User: The target is the four helix bundle protein from Salmondvirus.

Target sequence: MNKLRTQAQARKLWLDFIAFKLELDRVKRPNAAITEMSDKICAMYRAISSEKYKTALKLGEEVLAVSIQYKARYEKDALQFLKLCNLAGEVVRGLKK

Starting antibody Fv, numbered sequentially along each chain: VH: QVQLVQSGAEVKKPGSSVKVSCKASGGNFKRNDISWVRQAPGQGLEWMGGIFPYVKMENYAQKFQGRVTITADESTSTAYMELSSLRSEDTAVYYCARVYIRLGNYDGFDIWGQGTMVTVSS VL: DIQMTQSPSTLSASVGDRVTITCRASQSVYNYLAWYQQKPGKAPKLLIYKASNLQSGVPSRFSGSGSGTEFTLTISSLQPDDFATYYCQQDLVMQITFGGGTKVEIK

Folding the sequences together gives this model.
């Protein structure tokens, strides 16, 4: 596992996902799956920062599993969400190595 | 314009606790990731921990784990830091500082409180 | 924890000098490094974020460079207002750490 690359990707994922959720809340488009993903991404980033990589991997896999529940109504939300899911996949891939 | 205003100076006895407040005015409180940083007289900056109230996520420096509690009250836009089991070595100025969260950007601590002097003496 | 080591700890220079302050990380922090200026009795002030981005309102004589483990803060022509202590800080991980500081004294 490339520990430092995975940490940097998790930090970016955490910050960008929070910003995405904040924008959805601002425009009155909250979603339970997005909230669940946000909570798990925060926990995953904490686990990576504490070098608890087995815990982080489990949380990352849960993030990806929950991600299929979100159906964006607007194309811009769908495109941003796809970017975030791709980054989450990269973090999970990094945790498996 | 966003400001962080901290509670006033405190004098404490060893073994007691102190709770410092940090009130944010202006802006969207949810977008603030608030940290606490202390500075002993003549010494450097030391990060103690932080809280991101929007996601109810707090994190602590290992040195302070078990002694520091950081909380936030969104209704009053105020963050709090409580340090327990005070020792003379905890004499310092305690700052709150924020990072503003926006997509693709995390700019460092761009706004700081004025600092709160905590003196621990017998 | 990621240890941040600054050098020199103290630096004396004249107005007009080019000043360089070095920050070394114990492991790569990529470009997640910030620089702060602190004057006596005042809170720190953000100068540089993400290693090389100048914060709004900071004079252009300040610049940052580096990535990975080696970073520099440069003041191209030292001014009287630049007498201060400078700190680097990483935020790659949740355990944020600061360098020990570099005090710049006007000779």
């Amino acid at each position: 596992m490339n520990k430092l690359r995975t940490q940097a990707q998790a930090r970016k994922l955490w910050l960008d996902f929070i910003a995405f959720k904040l924008e959805l809340d601002r425009v009155k488009r909250p979603n339970a799956a997005i909230t669940e993903m946000s909570d798990k991404i925060c926990a995953m980033y904490r686990a990576i920062s504490s070098e608890k990589y087995k815990t982080a991997l489990k949380l990352g896999e849960e993030v990806l599993a929950v991600s299929i529940q979100y159906k964006a109504r607007y194309e811009k939300d769908a495109l941003q969400f796809l970017k975030l899911c791709n980054l989450a996949g990269e973090v999970v891939r990094g945790l498996k190595k | 314009q966003v400001q962080l205003v901290q509670s006033g100076a405190e004098v404490k006895k060893p073994g007691s606790s102190v709770k410092v407040s940090c009130k944010a005015s202006g802006g969207n409180f949810k977008r603030n990731d608030i940290s606490w940083v202390r500075q002993a007289p003549g010494q450097g900056l030391e990060w103690m921990g932080g809280i991101f109230p929007y996601v109810k996520m707090e994190n602590y420096a290992q040195k302070f784990q078990g002694r520091v509690t950081i909380t936030a009250d969104e209704s009053t836009s105020t963050a709090y830091m409580e340090l327990s089991s005070l020792r003379s070595e905890d004499t310092a100025v305690y700052y709150c500082a924020r990072v503003y969260i926006r997509l693709g950007n995390y700019d460092g601590f761009d706004i700081w409180g004025q600092g709160t002097m905590v003196t621990v003496s017998s | 924890d990621i240890q941040m080591t600054q050098s020199p700890s103290t630096l004396s220079a004249s107005v007009g000098d080019r000043v360089t302050i070095t920050c070394r990380a114990s492991q790569s922090v990529y470009n997640y490094l910030a620089w702060y200026q602190q004057k006596p009795g005042k809170a720190p002030k953000l100068l540089i974020y993400k290693a090389s981005n100048l914060q709004s309102g900071v004079p252009s004589r300040f610049s940052g460079s580096g990535s990975g483990t080696e970073f520099t803060l440069t003041i191209s022509s030292l001014q009287p207002d630049d007498f201060a202590t400078y700190y680097c800080q990483q935020d790659l991980v949740m355990q944020i750490t600061f360098g020990g500081g570099t005090k710049v004294e006007i000779k």

Reply: All the structures here are modeled, so every effect on binding is a prediction rather than a measurement.

User: Evaluate heavy-chain Ile101→Leu with light-chain Val29→Ile: better binder, worse binder, or equivalent?

Reply: A far better binder, by prediction, and both replacements enter the reference. In CDR-H3, Ile101 only grazes target Leu15 and Ile18, whereas leucine settles against Ile18, plausibly improving hydrophobic fit. Light-chain position 29 makes no lasting contact either way, though neighboring Ser28 gains target Leu4. Neither replacement can be credited alone.

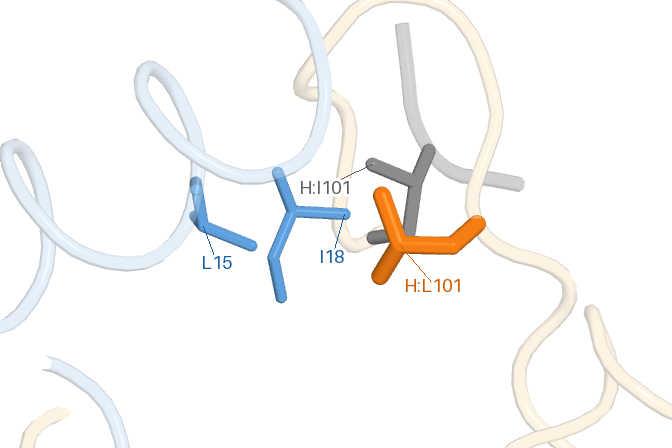
Heavy-chain Ile101→Leu beside target Leu15 and Ile18, with the old side chain gray, the new one orange and target residues blue. Each close-up shows one of several predicted models, with close polar atoms joined by dashes; the discussion ignores those that don't recur across predictions.

User: How does light-chain Met94→Thr compare with the reference in affinity?

Reply: It is predicted to fall far short. Met94, in CDR-L3, lies against target Trp14, Tyr45 and Arg46, and its backbone hydrogen-bonds to Ser49. Threonine offers just a hydrogen bond to Tyr45, and the antibody shifts. A short polar side chain probably cannot cover this aromatic surface.

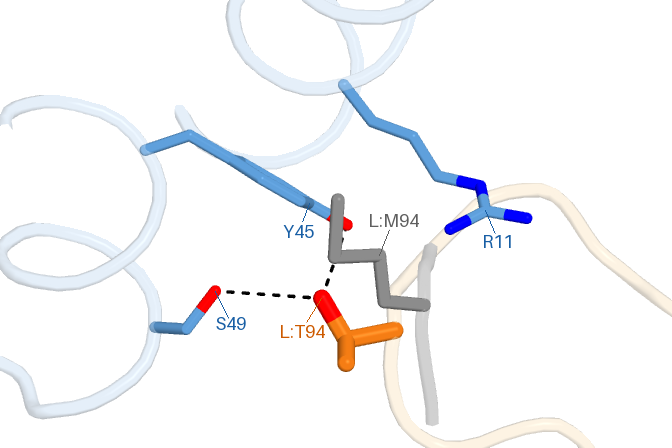
Light-chain Met94→Thr near target Arg11, Tyr45 and Ser49, with the old binder overlaid on the new pose.

User: With light-chain Leu92→Pro, does the binder become less sticky?

Reply: Yes, much less sticky in the model. Leu92, also in CDR-L3, rests on target Gln7 and Ala8, with a backbone hydrogen bond to Tyr45. The proline variant has no reliable placement; its ring may distort the loop that supplies these contacts.

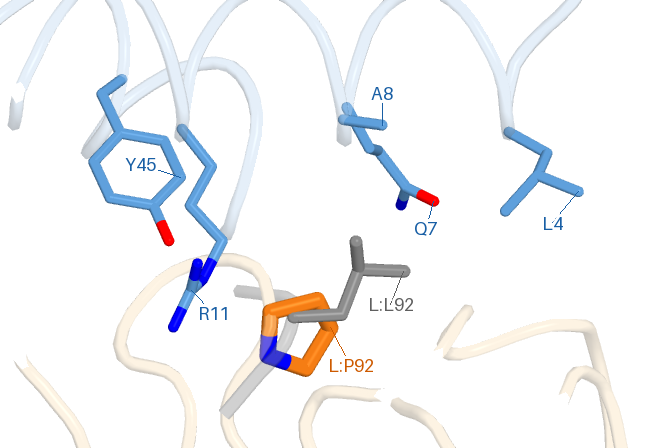
Light-chain Leu92→Pro overlaid on the earlier pose, near target Gln7, Ala8 and Tyr45.

User: Is heavy-chain Leu101→Ile with light-chain Val93→Ala worth pursuing for binding?

Reply: No, it is expected to bind far worse. Heavy-chain position 101 still meets target Ile18. Light-chain Val93 covers target Gln7 and Ser49, while the smaller alanine only brushes Gln7, and light-chain Gln27 loses its hydrogen bond there. Thinner packing may be responsible, but the two replacements are not separated.

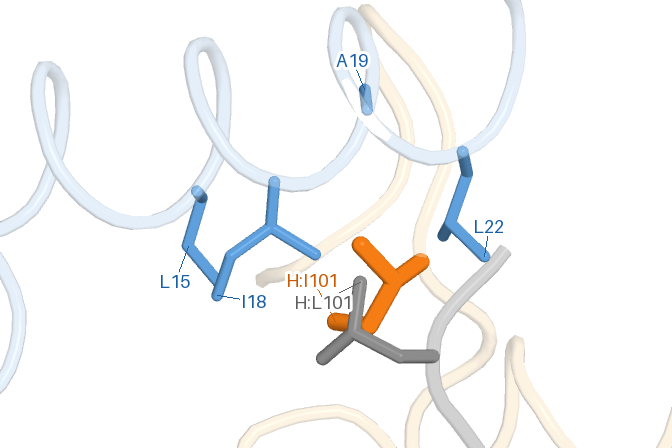
Heavy-chain Leu101→Ile among target Leu15, Ile18, Ala19 and Leu22.

User: Does heavy-chain Glu58→Trp make the binder stick better?

Reply: No, predicted binding stays roughly where it is, so Glu58 remains. This CDR-H2 residue hydrogen-bonds to target Arg46 through its backbone, which tryptophan can do too. The ring adds packing on Arg46, perhaps offset by heavy-chain Phe52 and light-chain Met94 losing target Trp14.

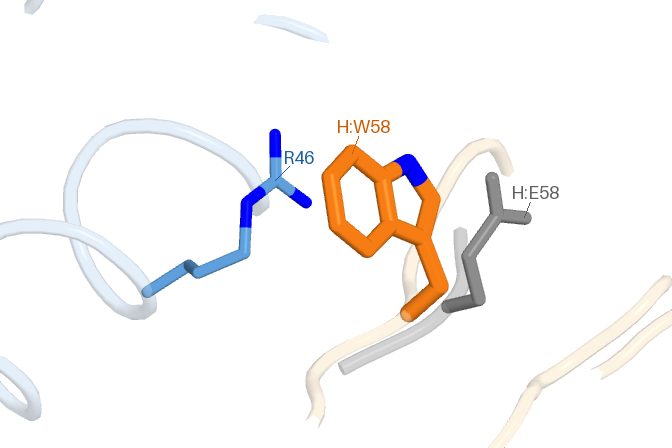
Heavy-chain Glu58→Trp beside target Arg46.

User: Evaluate heavy-chain Gly104→Trp: better, worse, or equivalent?

Reply: A worse binder, as modeled. Gly104, in CDR-H3, hardly reaches target Leu15 and Ala19. Tryptophan reaches Asp16, Gln80, Lys83 and Leu84, but the antibody moves, and heavy-chain Val55 and Glu58 lose target Cys42 and Arg46, respectively. The added bulk seems to trade established contacts for less useful ones.

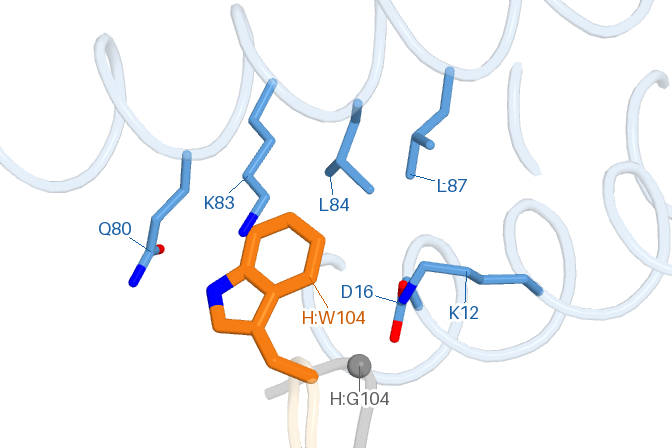
Heavy-chain Gly104→Trp near target Asp16, Gln80, Lys83 and Leu84, with the old binder overlaid on the new pose.

User: How does heavy-chain Tyr54→Leu with Tyr106→Pro compare with the reference?

Reply: It falls far short in predicted affinity. Tyr54, in CDR-H2, lies across target Ile18, Lys21 and Leu22 and hydrogen-bonds to Lys21, Asp25 and the Leu22 backbone. Tyr106, in CDR-H3, touches target Trp14 and Leu15. The variant cannot be placed confidently. Leucine lacks a hydroxyl and proline constrains a loop, so either could contribute.

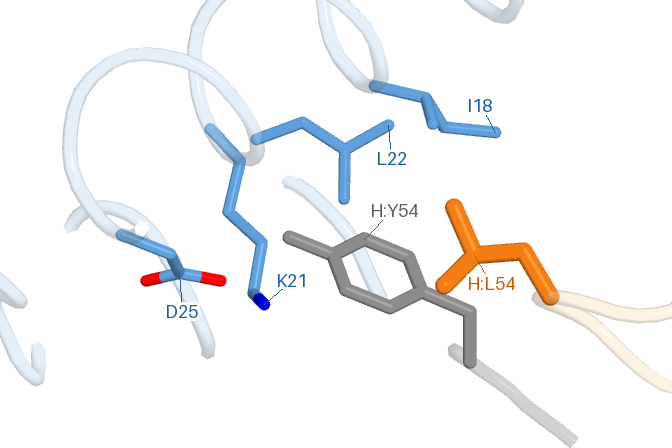
Heavy-chain Tyr54→Leu with target Ile18, Lys21, Leu22 and Asp25.

User: With heavy-chain Tyr54→Trp, Met57→Glu and Leu101→Met, does the binder become less sticky?

Reply: Yes, far less, the prediction says, and no dependable bound arrangement emerges. Tryptophan lacks the hydroxyl of Tyr54, glutamate puts charge where Met57 meets target Cys42, and methionine alters the residue touching target Ile18. Their individual effects are unknown.

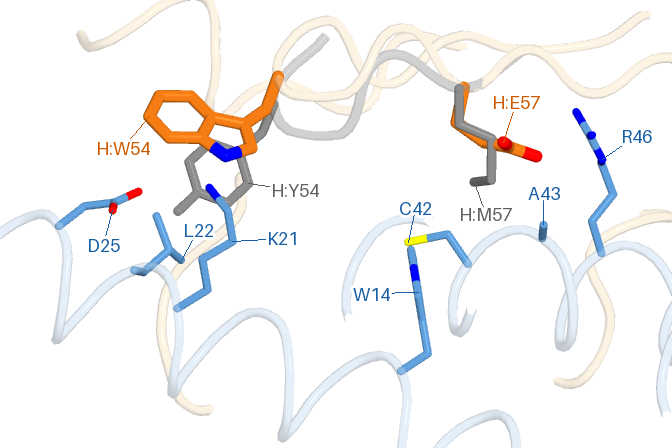
Heavy-chain Tyr54→Trp and Met57→Glu overlaid on the earlier pose, near target Lys21, Asp25 and Cys42.

User: Is light-chain Leu92→Val worth pursuing?

Reply: No, its computed binding is far worse. Valine touches target Leu4 but gives up leucine's packing on Gln7 and Ala8 and the backbone bond to Tyr45. Together with the proline result, this suggests that the site depends on leucine's shape, beyond its hydrophobicity.

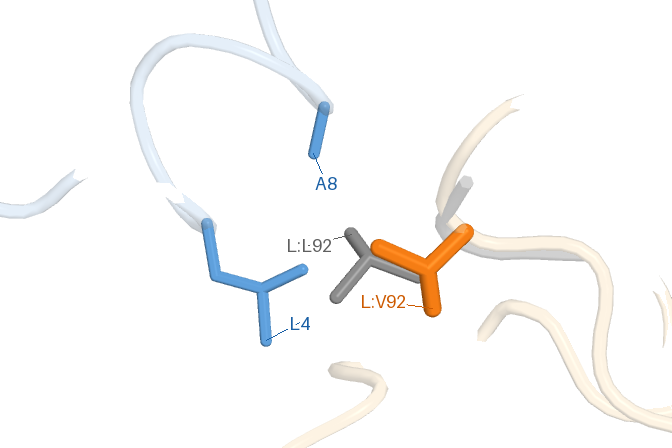
Light-chain Leu92→Val near target Leu4 and Ala8, with the old binder overlaid on the new pose.

User: Do heavy-chain Arg31→Gly and Gly104→Leu with light-chain Tyr30→Phe make it stick better?

Reply: No, they are predicted to make binding far worse. In the reference, heavy-chain Arg31 leans on target Leu22, Gly104 skims target Leu15 and Ala19, and light-chain Tyr30 covers target Leu4 and Ala8. The variant's position is uncertain, leaving no contacts to explain the result. Bulk at 104 is again a suspect, but only one of three.

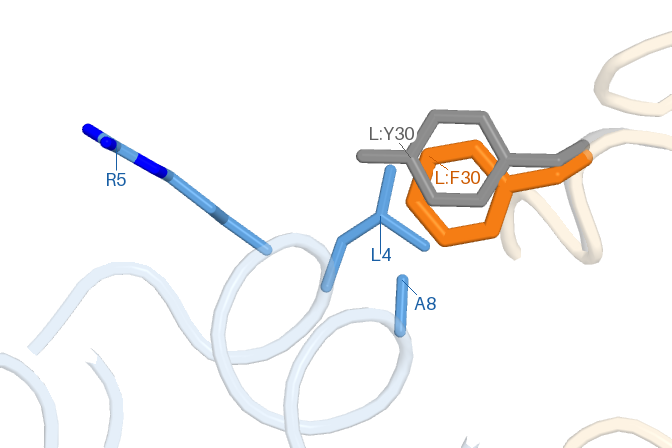
Light-chain Tyr30→Phe overlaid on the earlier pose, near target Leu4, Arg5 and Ala8.

User: Evaluate heavy-chain Tyr54→Gln and Met57→Ile with light-chain Gln27→Ser: better, worse, or equivalent?

Reply: Far worse, by prediction, with no trustworthy model of the complex. Glutamine lacks the ring that Tyr54 spreads over target Ile18 and Leu22, isoleucine reshapes the contact with target Cys42, and serine may be too short for Gln27's hydrogen bond to target Gln7. Any of these could matter.

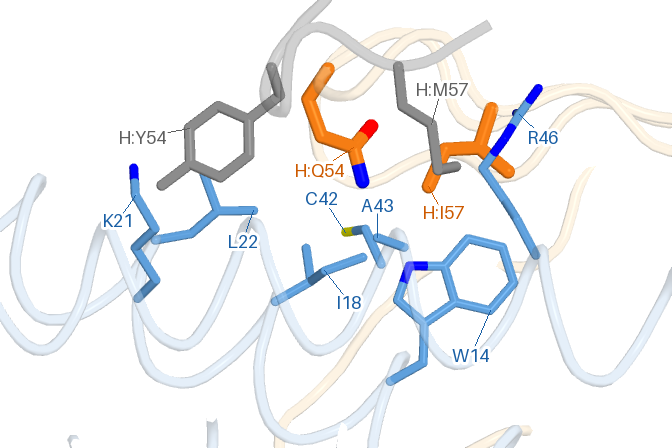
Heavy-chain Tyr54→Gln and Met57→Ile with target Ile18, Lys21, Leu22 and Cys42.

User: How does light-chain Asp91→Leu compare with the reference?

Reply: Its expected affinity falls far short. Asp91, in CDR-L3, holds target Arg11 through a salt bridge and a backbone hydrogen bond. With leucine, the model finds no convincing way to bind. Since this replacement comes alone, it points to the charge pair as an anchor.

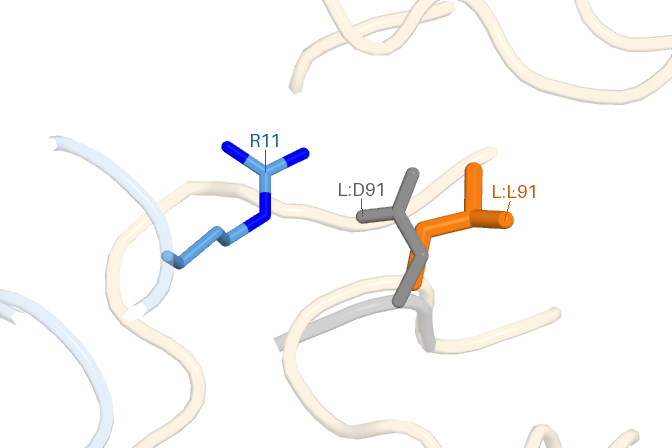
Light-chain Asp91→Leu overlaid on the earlier pose, beside target Arg11.

User: With heavy-chain Tyr106→Arg, does the binder become less sticky?

Reply: No, it is predicted to become stickier, and this variant becomes the reference. Tyrosine touches target Trp14 and Leu15; arginine keeps only Leu15, presumably through its aliphatic stem. Heavy-chain Tyr54 gains a hydrogen bond to the target Lys21 backbone. These small changes do not clearly explain the gain, but a ring at 106 appears dispensable.

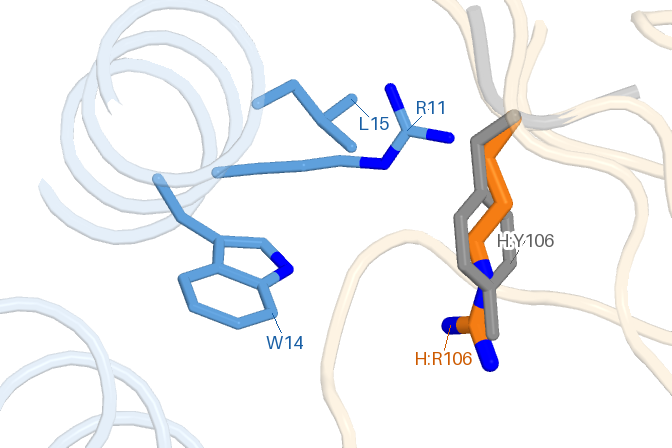
Heavy-chain Tyr106→Arg near target Arg11, Trp14 and Leu15.

User: Is heavy-chain Tyr54→Met and Asn59→Ile with light-chain Tyr32→Arg worth pursuing?

Reply: No, modeled binding is far worse, and the placement is unreliable. Methionine cannot reproduce Tyr54's hydroxyl bonds, isoleucine alters the residue against target Arg46, and arginine puts positive charge where Tyr32 lies against target Arg11. Repulsion is plausible, though this round cannot isolate it.

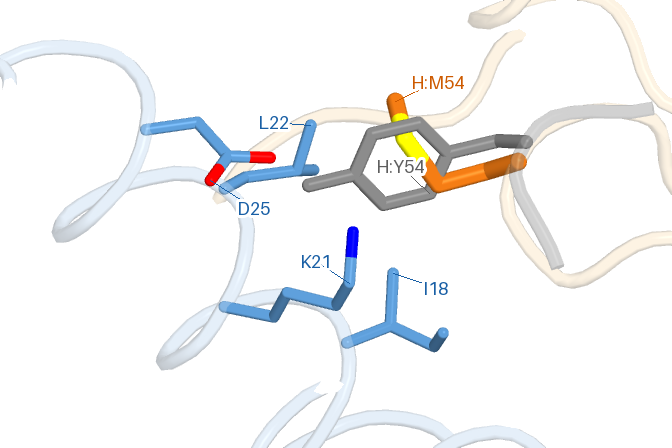
Heavy-chain Tyr54→Met overlaid on the earlier pose, near target Ile18, Lys21, Leu22 and Asp25.

User: Does light-chain Leu92→Tyr make the binder stick better?

Reply: No, it makes predicted binding far worse. Tyrosine keeps leucine's contacts with target Gln7, Ala8 and Tyr45, and adds packing on Leu4 and further hydrogen bonds. However, light-chain Gln27 loses target Gln7, and light-chain Val93 and Gln95 lose target Ser49. The larger ring may unsettle its neighbors, again suggesting that leucine has the shape this site prefers.

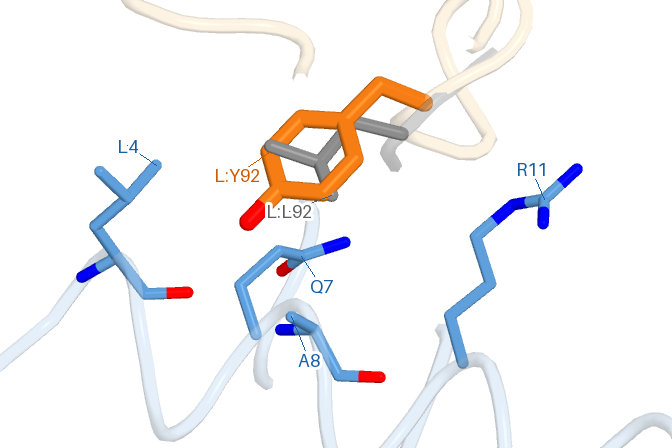
Light-chain Leu92→Tyr among target Leu4, Gln7, Ala8 and Arg11.

User: Evaluate heavy-chain Asn59→Tyr and Leu101→Asp with light-chain Ile96→Leu: better, worse, or equivalent?

Reply: A better binder in the model, and all three join the reference. Tyr59 touches target Arg46 less than asparagine does. Leu101, by now only grazing target Leu15, gives way to an aspartate with no stable target contact, and light-chain position 96 has none before or after. Elsewhere, heavy-chain Lys30 gains target Leu22 and heavy-chain Met57 gains target Trp14. The benefit may be indirect and cannot be assigned to one replacement.

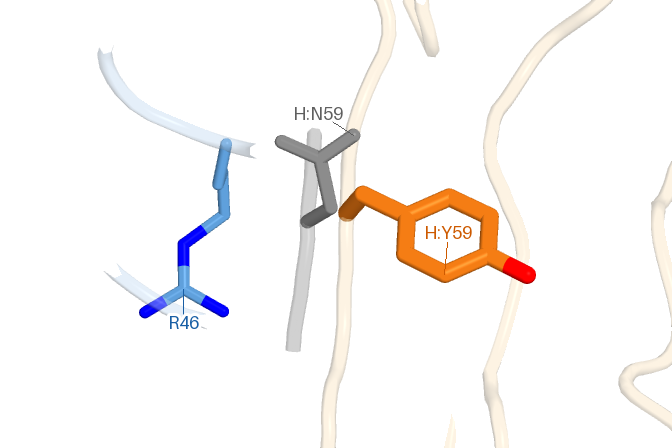
Heavy-chain Asn59→Tyr beside target Arg46.

User: How does light-chain Tyr32→Glu compare with the reference?

Reply: It is predicted to fall far short. Tyr32, in CDR-L1, lies against target Arg11. Glutamate, despite its complementary charge, makes no persistent target contact, and heavy-chain Asp107 loses its salt bridge to Arg11. The ring probably helps position that arginine for its acidic partners.

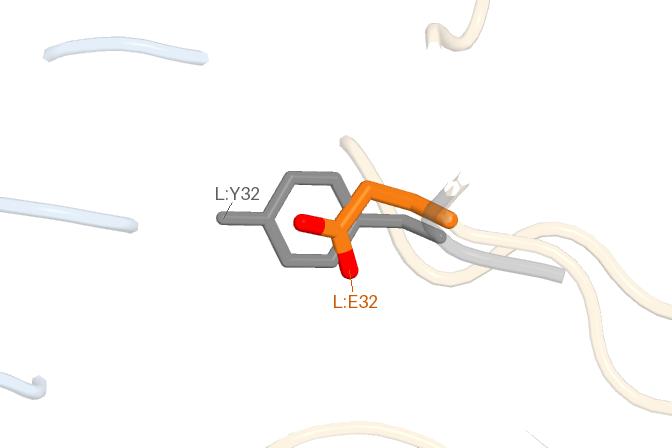
Light-chain Tyr32→Glu with the old binder overlaid on the new pose and no target residue close enough to draw.

User: Which design comes out best overall?

Reply: The one carrying heavy-chain Asn59→Tyr, Ile101→Asp and Tyr106→Arg with light-chain Val29→Ile and Ile96→Leu. It is predicted to bind far better than the starting antibody, with a confidently modeled interface.

Its sequence: VH: QVQLVQSGAEVKKPGSSVKVSCKASGGNFKRNDISWVRQAPGQGLEWMGGIFPYVKMEYYAQKFQGRVTITADESTSTAYMELSSLRSEDTAVYYCARVYDRLGNRDGFDIWGQGTMVTVSS VL: DIQMTQSPSTLSASVGDRVTITCRASQSIYNYLAWYQQKPGKAPKLLIYKASNLQSGVPSRFSGSGSGTEFTLTISSLQPDDFATYYCQQDLVMQLTFGGGTKVEIK

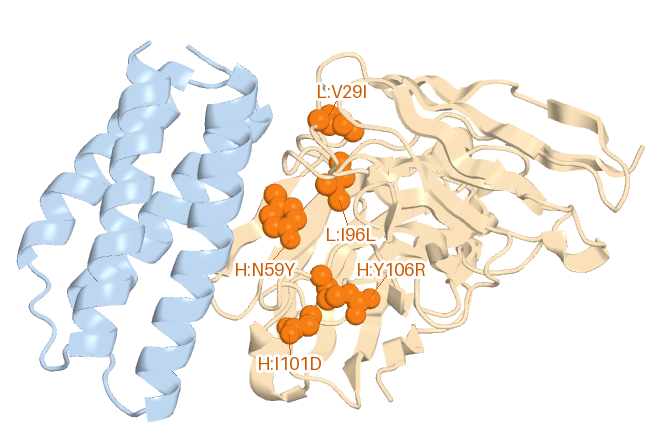
The final complex, with the target pale blue, the binder pale orange and side chains that differ from the start as orange spheres.

User: What does this target want from a binder?

Reply: The predictions favor surrounding target Arg11 with acidic partners, light-chain Asp91 and heavy-chain Asp107, and the aromatic ring of light-chain Tyr32. In CDR-L3, they favor leucine at 92 against target Gln7 and Ala8, and a long hydrophobic side chain, Met94, against target Trp14 and Tyr45. Keeping Val93 also looks prudent.

On the heavy chain, Phe52, Val55, Met57 and Leu103 supply hydrophobic cover for target Trp14, Leu15, Ile18 and Cys42. Tyr54 combines a ring over target Ile18 and Leu22 with hydrogen bonds to Lys21 and Asp25. Every variant lacking it is predicted to bind far worse, although each carries other replacements too. The gains come with changes at the margins of the contact surface, with arginine at heavy-chain 106 the only one shown to help alone.

The predictions argue against removing the charge at light-chain 91, swapping the light-chain Tyr32 ring for a charge, reshaping light-chain 92, shortening light-chain 94 or adding bulk at heavy-chain 104. Extra contacts appear to offer little when they displace those already holding the target.